Designing a small binder for a DUF4440 domain-containing protein

A proline sits within a helix on the target, a DUF4440 domain-containing protein from Psychromicrobium lacuslunae. Its nonpolar ring lies among charged side chains, with several aromatic residues nearby. The binder is a 63-residue helical miniprotein. Every structure and binding change described here comes from a computer model, not from measurement.

Target sequence: MSAVVERFLSAFVSGTEAAQRAELLREVLLPEAIIVRTCGQQPAIYSVEEFIAPRIELLSSGRFENFREWLVSSQIEVFGDIAQAWCRYSKSWTEAGEEHLEHGMKTVHLIRTGDEWRISAMAWDDERSGLKIPDFQPRDPAIA

Starting binder sequence: SDDDELDAFLDRFLEEYSDNRELIFELAIIVKRAMRRGNFDDETRRIMERVYDRLLDFLAPFA

Structure prediction before any mutation:
Amino acid sequence: MSAVVERFLSAFVSGTEAAQRAELLREVLLPEAIIVRTCGQQPAIYSVEEFIAPRIELLSSGRFENFREWLVSSQIEVFGDIAQAWCRYSKSWTEAGEEHLEHGMKTVHLIRTGDEWRISAMAWDDERSGLKIPDFQPRDPAIA
Amino acid sequence: SDDDELDAFLDRFLEEYSDNRELIFELAIIVKRAMRRGNFDDETRRIMERVYDRLLDFLAPFA
Repeated sequence: MSAVVERFLSAFVSGTEAAQRAELLREVLLPEAIIVRTCGQQPAIYSVEEFIAPRIELLSSGRFENFREWLVSSQIEVFGDIAQAWCRYSKSWTEAGEEHLEHGMKTVHLIRTGDEWRISAMAWDDERSGLKIPDFQPRDPAIA
Repeated sequence: SDDDELDAFLDRFLEEYSDNRELIFELAIIVKRAMRRGNFDDETRRIMERVYDRLLDFLAPFA
């Protein structure tokens, strides 16, 4: 189950490989999946292609260097062919010569179809002034 | 200024078409292709880059 979320997060890379890695997103998302961004603003609700295509264009644009996202931890509940994951994640990149590191939460709903688990819905929010992940000590992958 | 007029137009455009992300994305790609294939002066290219960046920032906010 966490492997599906890890595959989702691993798809976001900057550079010429961005379009190829986007196929991972189409593999792990149901075609009718709903993706929601809140991040301190009015919720933005995306279909799969509304989410993927502009992000691939942006990630391949040359504005970002060394873009990556990774799963820090998750809590997963499974019953039959449904599951949910409460995920702590991080992302990092360089933009205009400045390094960025941000943290957030994703809630992920998964459905098993045949022998595969796929994402049916997800939403995310990121840390900001006044909103911090409780009991969160993110490990720096370069030091671990 | 010309940038202020462009920004005001883009604000109105994005507000009016905010529910049609496919249209906004198709427009961004048209602008990108025109920049790569056209023989535009530097000021026109700068304006096109500004349009392209604004449309993508609307569609895929990372902040």

That proline is the target's Pro54. From the binder's second helix, Phe25 lies against it, while Arg21 and Lys32 form salt bridges with the target's Glu50 and Glu57. From the third helix, binder Leu56, Leu59 and Ala60 cover the target's surface between Pro54 and Leu58. The binder ends in a short tail, where Phe62 reaches the target's Phe67.

All edits are to the binder. Each step is compared with the working design, the best so far, which at first is the starting sequence.

Step 1. Claim: the variant with I29L, Y52R, P61G and A63P is a better binder than the working design. Agree or disagree?

Result: Agree, it is predicted to bind better, and these edits are carried forward. Binder Leu29 rests on the target's Glu57 as isoleucine did, while Arg52 gives up tyrosine's hydrogen bond to that glutamate. In the tail, Gly61 loosens contact with target Arg37, and Pro63 brushes target Lys91 and Trp93. Binder Leu59 and Ala60 gain backbone hydrogen bonds to the target's Tyr46 and Arg55. The end of the chain may settle more comfortably, but no single edit can take the credit.

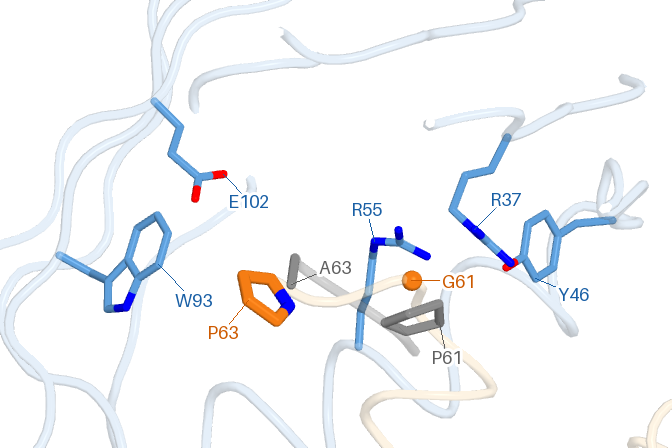
A63P and P61G near target Arg37, Tyr46 and Trp93, with old side chains gray, new ones orange and target residues blue. Each close-up shows one of several predicted models, with close polar atoms joined by dashes; some don't hold up in repeat predictions, and the text doesn't count them.

Step 2. Imagine a binder that differs from the working design only by F25V. How would its affinity compare?

Result: Far lower predicted affinity. The binder's Phe25, in the second helix, spans target Ala53, Pro54 and Glu57, and with valine the model finds no reliable binding arrangement. Aromatic rings stack well against proline, and valine is probably too short to cover this patch.

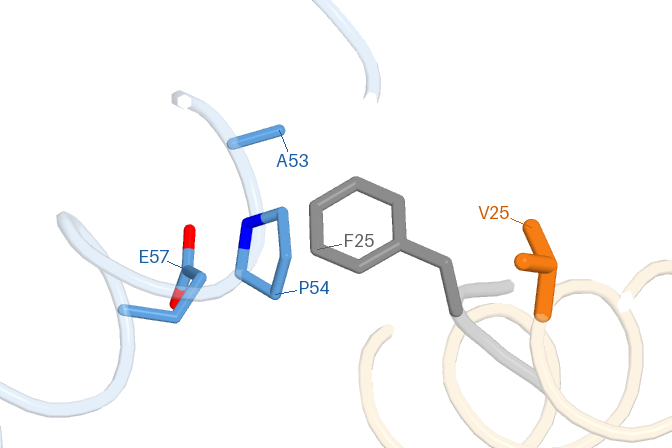
F25V with target Ala53, Pro54 and Glu57.

Step 3. After F62Y, how well does this binder bind?

Result: About as well as before, by prediction, so the edit is not kept. In the working design, the tail's Phe62 lies against target Leu58, Phe64 and Phe67. Tyrosine leans on target Trp93 instead, apparently an even trade between nonpolar surfaces.

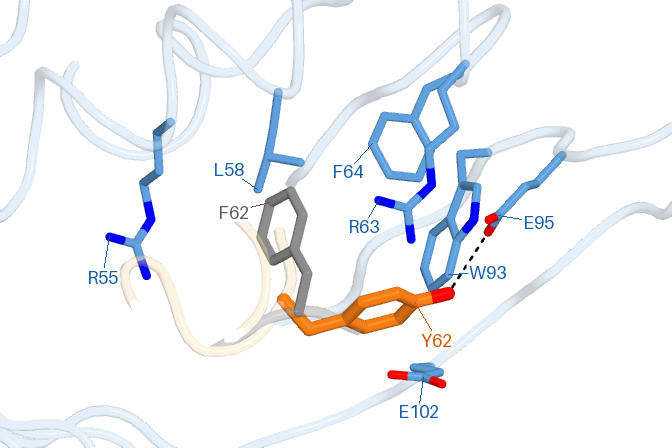
F62Y with target Leu58, Phe64 and Trp93.

Step 4. Which direction does affinity move with F58R, L59P, A60K and F62I?

Result: Sharply downward in the model, which can no longer place the binder with confidence. Binder Phe58 only grazed the target, but Leu59 touched target Pro54, Ala60 met target Arg55, and Phe62 supplied nonpolar contact. Proline could disrupt the third helix, and lysine brings positive charge toward an arginine. Either is a plausible cause, though neither is isolated.

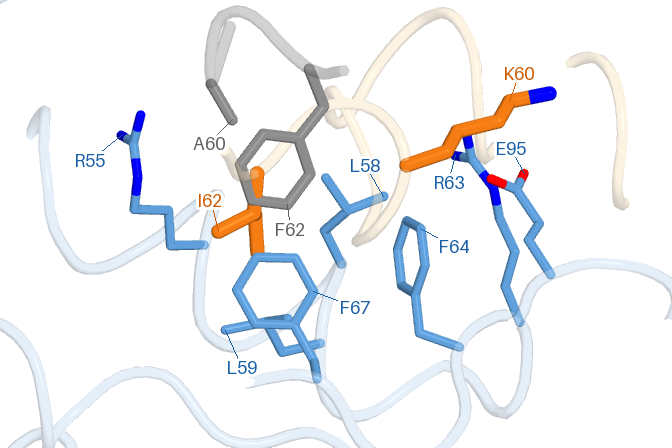
F62I and A60K laid onto the earlier design's pose, near target Arg55, Leu58 and Phe64.

Step 5. Claim: R21E, F25A, L29W and G61A together improve binding. Agree or disagree?

Result: Disagree; predicted binding is far worse, and no dependable complex emerges. Binder Arg21 had paired with target Glu50, which a glutamate would tend to repel. The variant also removes the ring at binder position 25 and adds bulk beside target Glu57. Step 2 suggests that losing the ring could be enough.

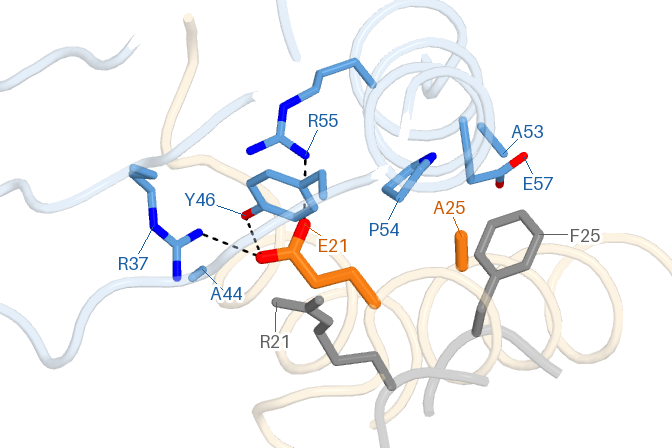
R21E and F25A with target Tyr46, Ala53, Pro54 and Glu57.

Step 6. Suppose the only difference is L56Y. How would affinity compare?

Result: Much lower, according to the model. The binder's Leu56, in the third helix, fits against target Pro54, Glu57 and Leu58. Tyrosine leaves the binder's placement uncertain, perhaps because a long, rigid ring cannot fit where leucine does.

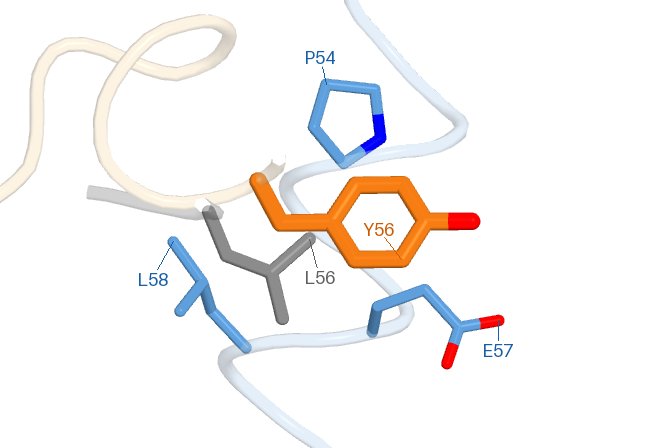
L56Y with target Pro54, Glu57 and Leu58.

Step 7. After F25R, L29P, D53N and L56V, how well does this binder bind?

Result: Probably far less well, with no convincing modelled complex. Binder Phe25 and Leu56, which both covered target Pro54, are replaced. Proline enters the second helix, and asparagine lacks the charge that paired binder Asp53 with target Arg63. These effects cannot be separated.

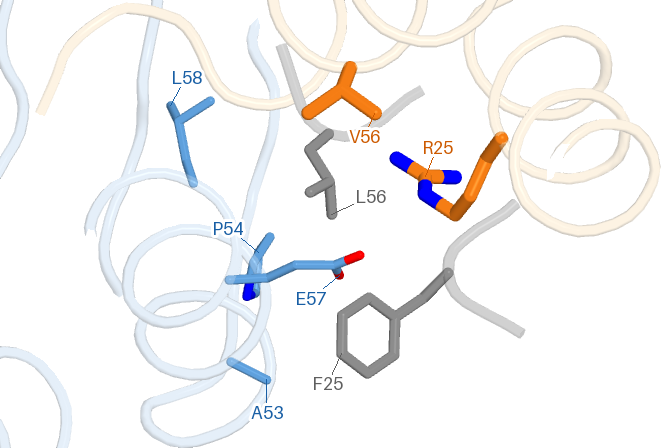
L56V and F25R with target Ala53, Pro54, Glu57 and Leu58.

Step 8. Which way does affinity move with A60T?

Result: Upward in the prediction, and Thr60 joins the working design. At the end of the third helix, alanine touched only the target's Arg55. Threonine keeps that contact and the backbone hydrogen bond, and also reaches target Pro54 and Leu58. Its small branched side chain seems to fill spare room. Elsewhere, binder Arg21 gains contact with target Tyr46, and binder Phe62 with target Trp93.

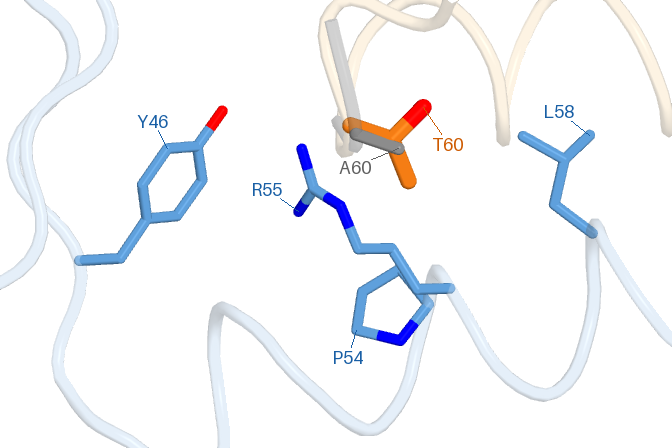
A60T with target Tyr46, Pro54, Arg55 and Leu58.

Step 9. Claim: the R37T variant is a better binder. Agree or disagree?

Result: Disagree; it is predicted to be about equal, and the working design stands. This is the binder's own Arg37, in the second helix. Neither it nor threonine makes steady contact with the target, which likely explains the indifference.

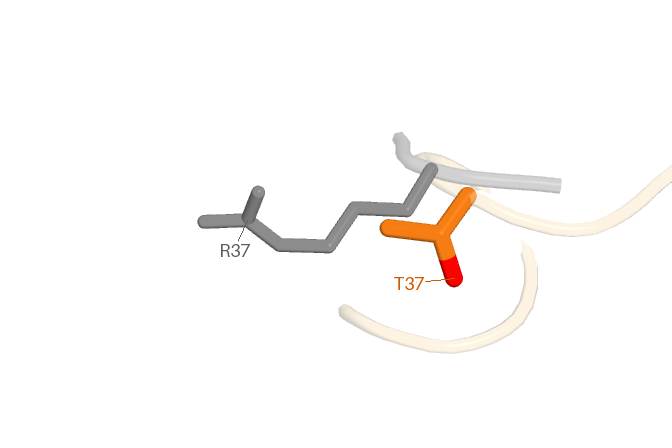
R37T, with no target residue close enough to be drawn.

Step 10. Imagine changing only L29M. How would affinity compare?

Result: Far lower computed affinity. Binder Leu29 rests against target Glu57, and with methionine the model cannot settle on a bound position. Both side chains are nonpolar and similar in size, so that modest contact does not explain so large a drop.

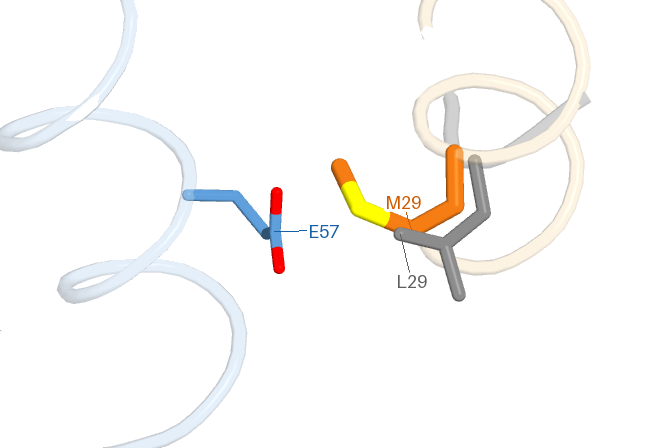
L29M laid onto the earlier design's pose, beside target Glu57.

Step 11. After R21W, how well does this binder bind?

Result: It is expected to bind about as well as before, and the edit is left behind. Binder Arg21 hydrogen-bonds to the backbone of target Ile45, touches Tyr46 and forms a salt bridge with Glu50. Tryptophan instead hydrogen-bonds to the target's Glu50 backbone and lies against Glu50 and Pro54. The new packing seems to make up for the lost charge pair.

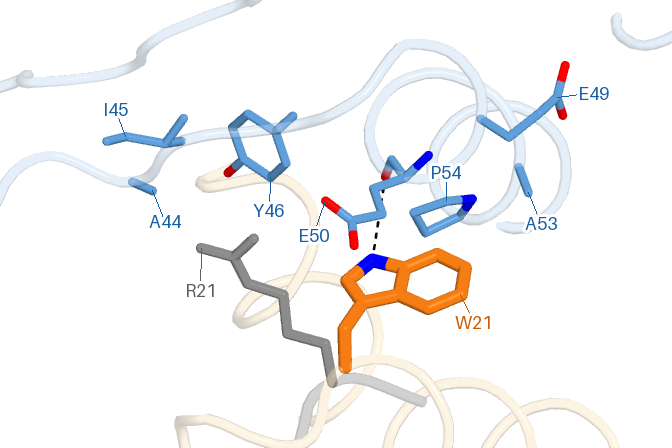
R21W with target Ile45, Tyr46, Glu50 and Pro54.

Step 12. Which direction does affinity move with D57R?

Result: Essentially nowhere in the model, so aspartate stays. Binder Asp57, in the third helix, forms a salt bridge with target Arg63. Arginine puts a like charge near that residue, but pairs with target Glu95 and touches target Leu58. With both charges within reach, the gains and losses may cancel.

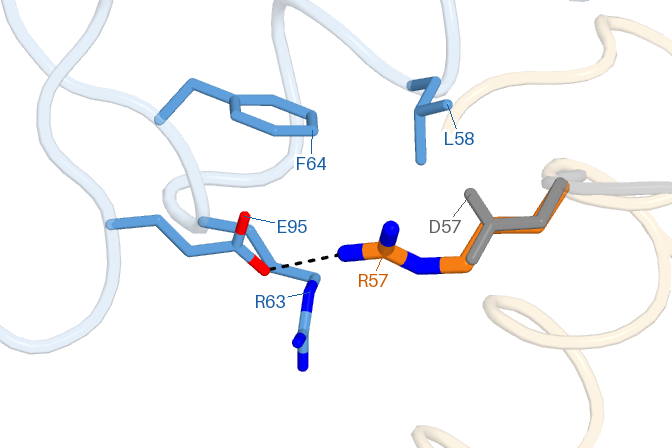
D57R with target Leu58, Arg63 and Glu95.

Step 13. Claim: R21N, L59F, F62H and P63R make a better binder. Agree or disagree?

Result: Disagree; the prediction is far worse and offers no trustworthy arrangement. Binder Arg21 loses its charge, and Leu59 grows bulkier beside target Pro54. The binder's Phe62 and Pro63, both in contact with target Trp93, become polar. Any of these edits could contribute.

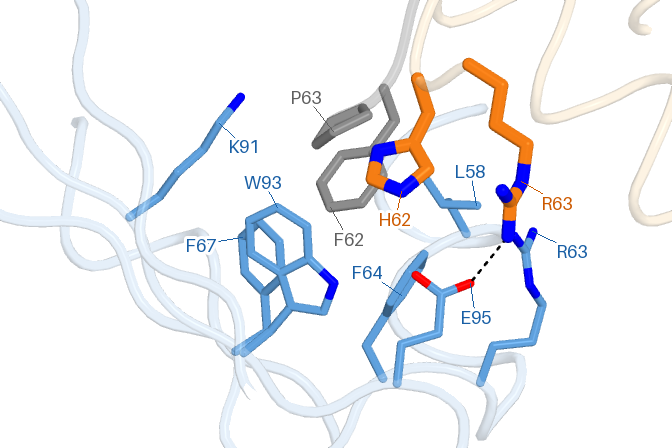
F62H and P63R with target Phe64, Phe67, Lys91 and Trp93.

Step 14. Picture the working design with F25M, D57E, G61A and F62Q. How would affinity compare?

Result: Lower predicted affinity. Binder Met25 covers the same target residues as phenylalanine, the glutamate keeps the salt bridge to target Arg63, and Ala61 gains packing and a backbone hydrogen bond with target Arg37. However, binder Gln62 only skims target Leu58, and Pro63 leaves target Trp93. The tail's lost contact with the aromatic residues may be the cost, though the other edits could share the blame.

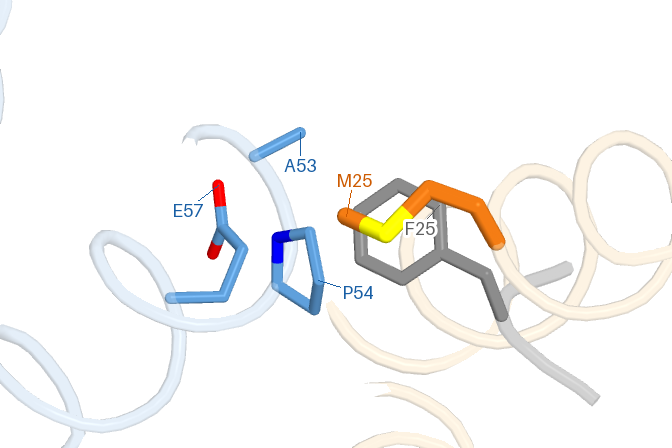
F25M with target Ala53, Pro54 and Glu57.

Step 15. After T60L, how well does this binder bind?

Result: Far less well, the model predicts. Leucine touches target Pro54, Arg55 and Leu58 as threonine did, but its backbone hydrogen bond switches from Arg55 to Tyr46. Binder Phe62 leaves target Phe64, Phe67 and Trp93 for target Arg37. The larger side chain appears to push the tail out of place.

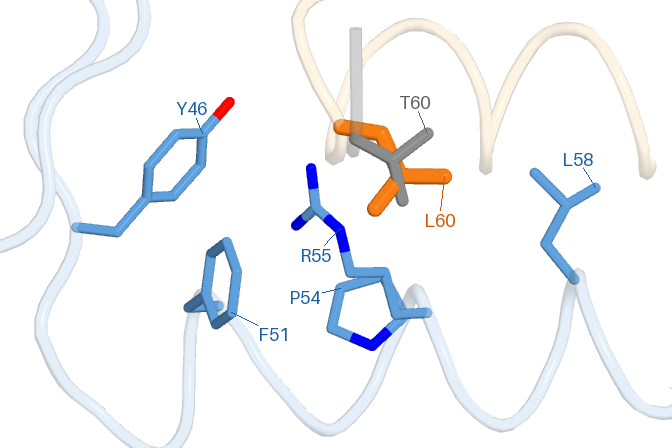
T60L with target Tyr46, Pro54, Arg55 and Leu58.

Step 16. Which way does affinity move with D4E, T60V, G61A and F62A?

Result: Downward, by prediction. Binder position 4, in the first helix, makes no steady contact either way. Val60 reproduces threonine's contacts, and Ala61 again engages target Arg37. Binder Ala62 has no lasting contact, and Pro63 loses target Trp93. As in step 14, the tail lets go of the aromatic patch, but the responsible edit is unclear.

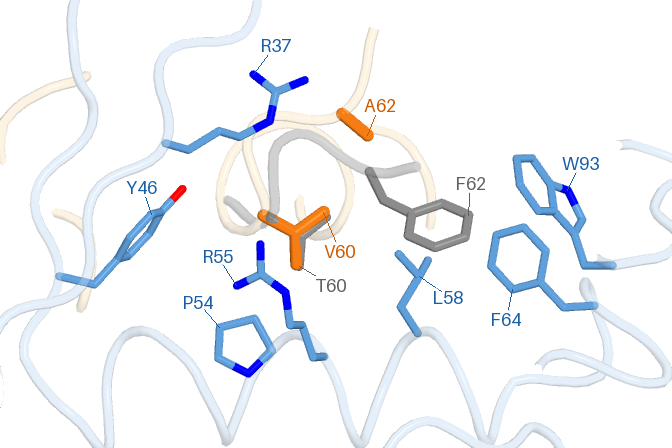
T60V and F62A with target Arg37, Arg55, Phe64 and Trp93.

Step 17. Claim: R21K, L29Y, R52K and P63A improve on the working design. Agree or disagree?

Result: Disagree; modelled binding is far worse, and the binder's position is unresolved. The lysines preserve charge, but tyrosine adds bulk beside target Glu57. Alanine replaces binder Pro63, which lay on target Trp93 and made a backbone hydrogen bond to Lys91. Given step 10, the edit at position 29 is one suspect.

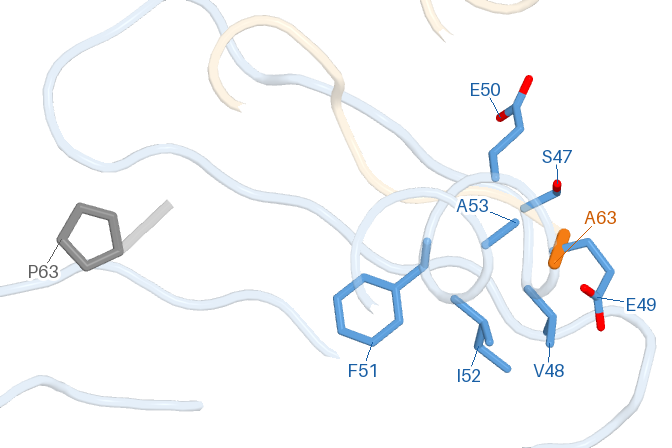
P63A laid onto the earlier design's pose, with target Glu50, Phe51 and Ala53.

Step 18. Imagine a binder that differs only by F62G. How would its affinity compare?

Result: Higher predicted affinity, and the edit is kept. Glycine gives up phenylalanine's packing on target Leu58, Phe64, Phe67 and Trp93, but makes a backbone hydrogen bond to target Arg55. Binder Pro63, already on Trp93, now also reaches Phe64 and Phe67. Glycine's flexibility probably lets proline take over the aromatic patch, which did not happen in the variants carrying alanine or glutamine here.

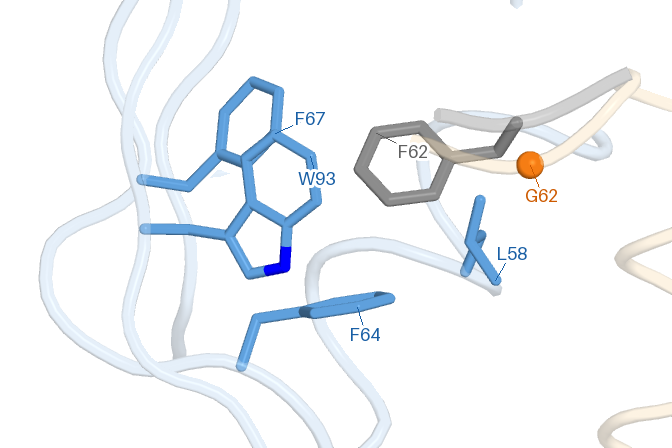
F62G with target Leu58, Phe64, Phe67 and Trp93.

This is the best design overall. It carries I29L, Y52R, A60T, P61G, F62G and A63P, and is predicted to bind far better than the start, with a confidently modelled interface.

Final binder sequence: SDDDELDAFLDRFLEEYSDNRELIFELALIVKRAMRRGNFDDETRRIMERVRDRLLDFLTGGP

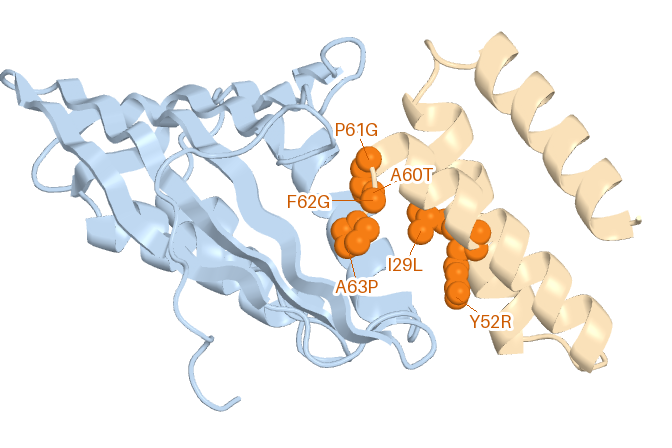
The whole final complex, with the target pale blue, the binder pale orange and side chains that differ from the start as orange spheres.

What does this target want from a binder? The predictions favor close nonpolar cover over the target's helix from Ala53 to Leu58, supplied by the binder's Phe25, Leu29, Leu56 and Leu59. At binder position 60 they favor small, branched threonine over alanine or leucine. In the tail they favor flexible Gly61 and Gly62, whose backbones hydrogen-bond to target Arg37 and Arg55, followed by Pro63 against target Phe64, Phe67 and Trp93.

Around this core, binder Arg21, Lys32 and Asp57 pair with target Glu50, Glu57 and Arg63, although positions 21 and 57 each accept an alternative that finds new contacts. The predictions argue against shrinking binder Phe25 to valine, enlarging Leu56 to tyrosine or Thr60 to leucine, and even swapping Leu29 for methionine. They also disfavor combinations that pull the tail off the target's aromatic patch.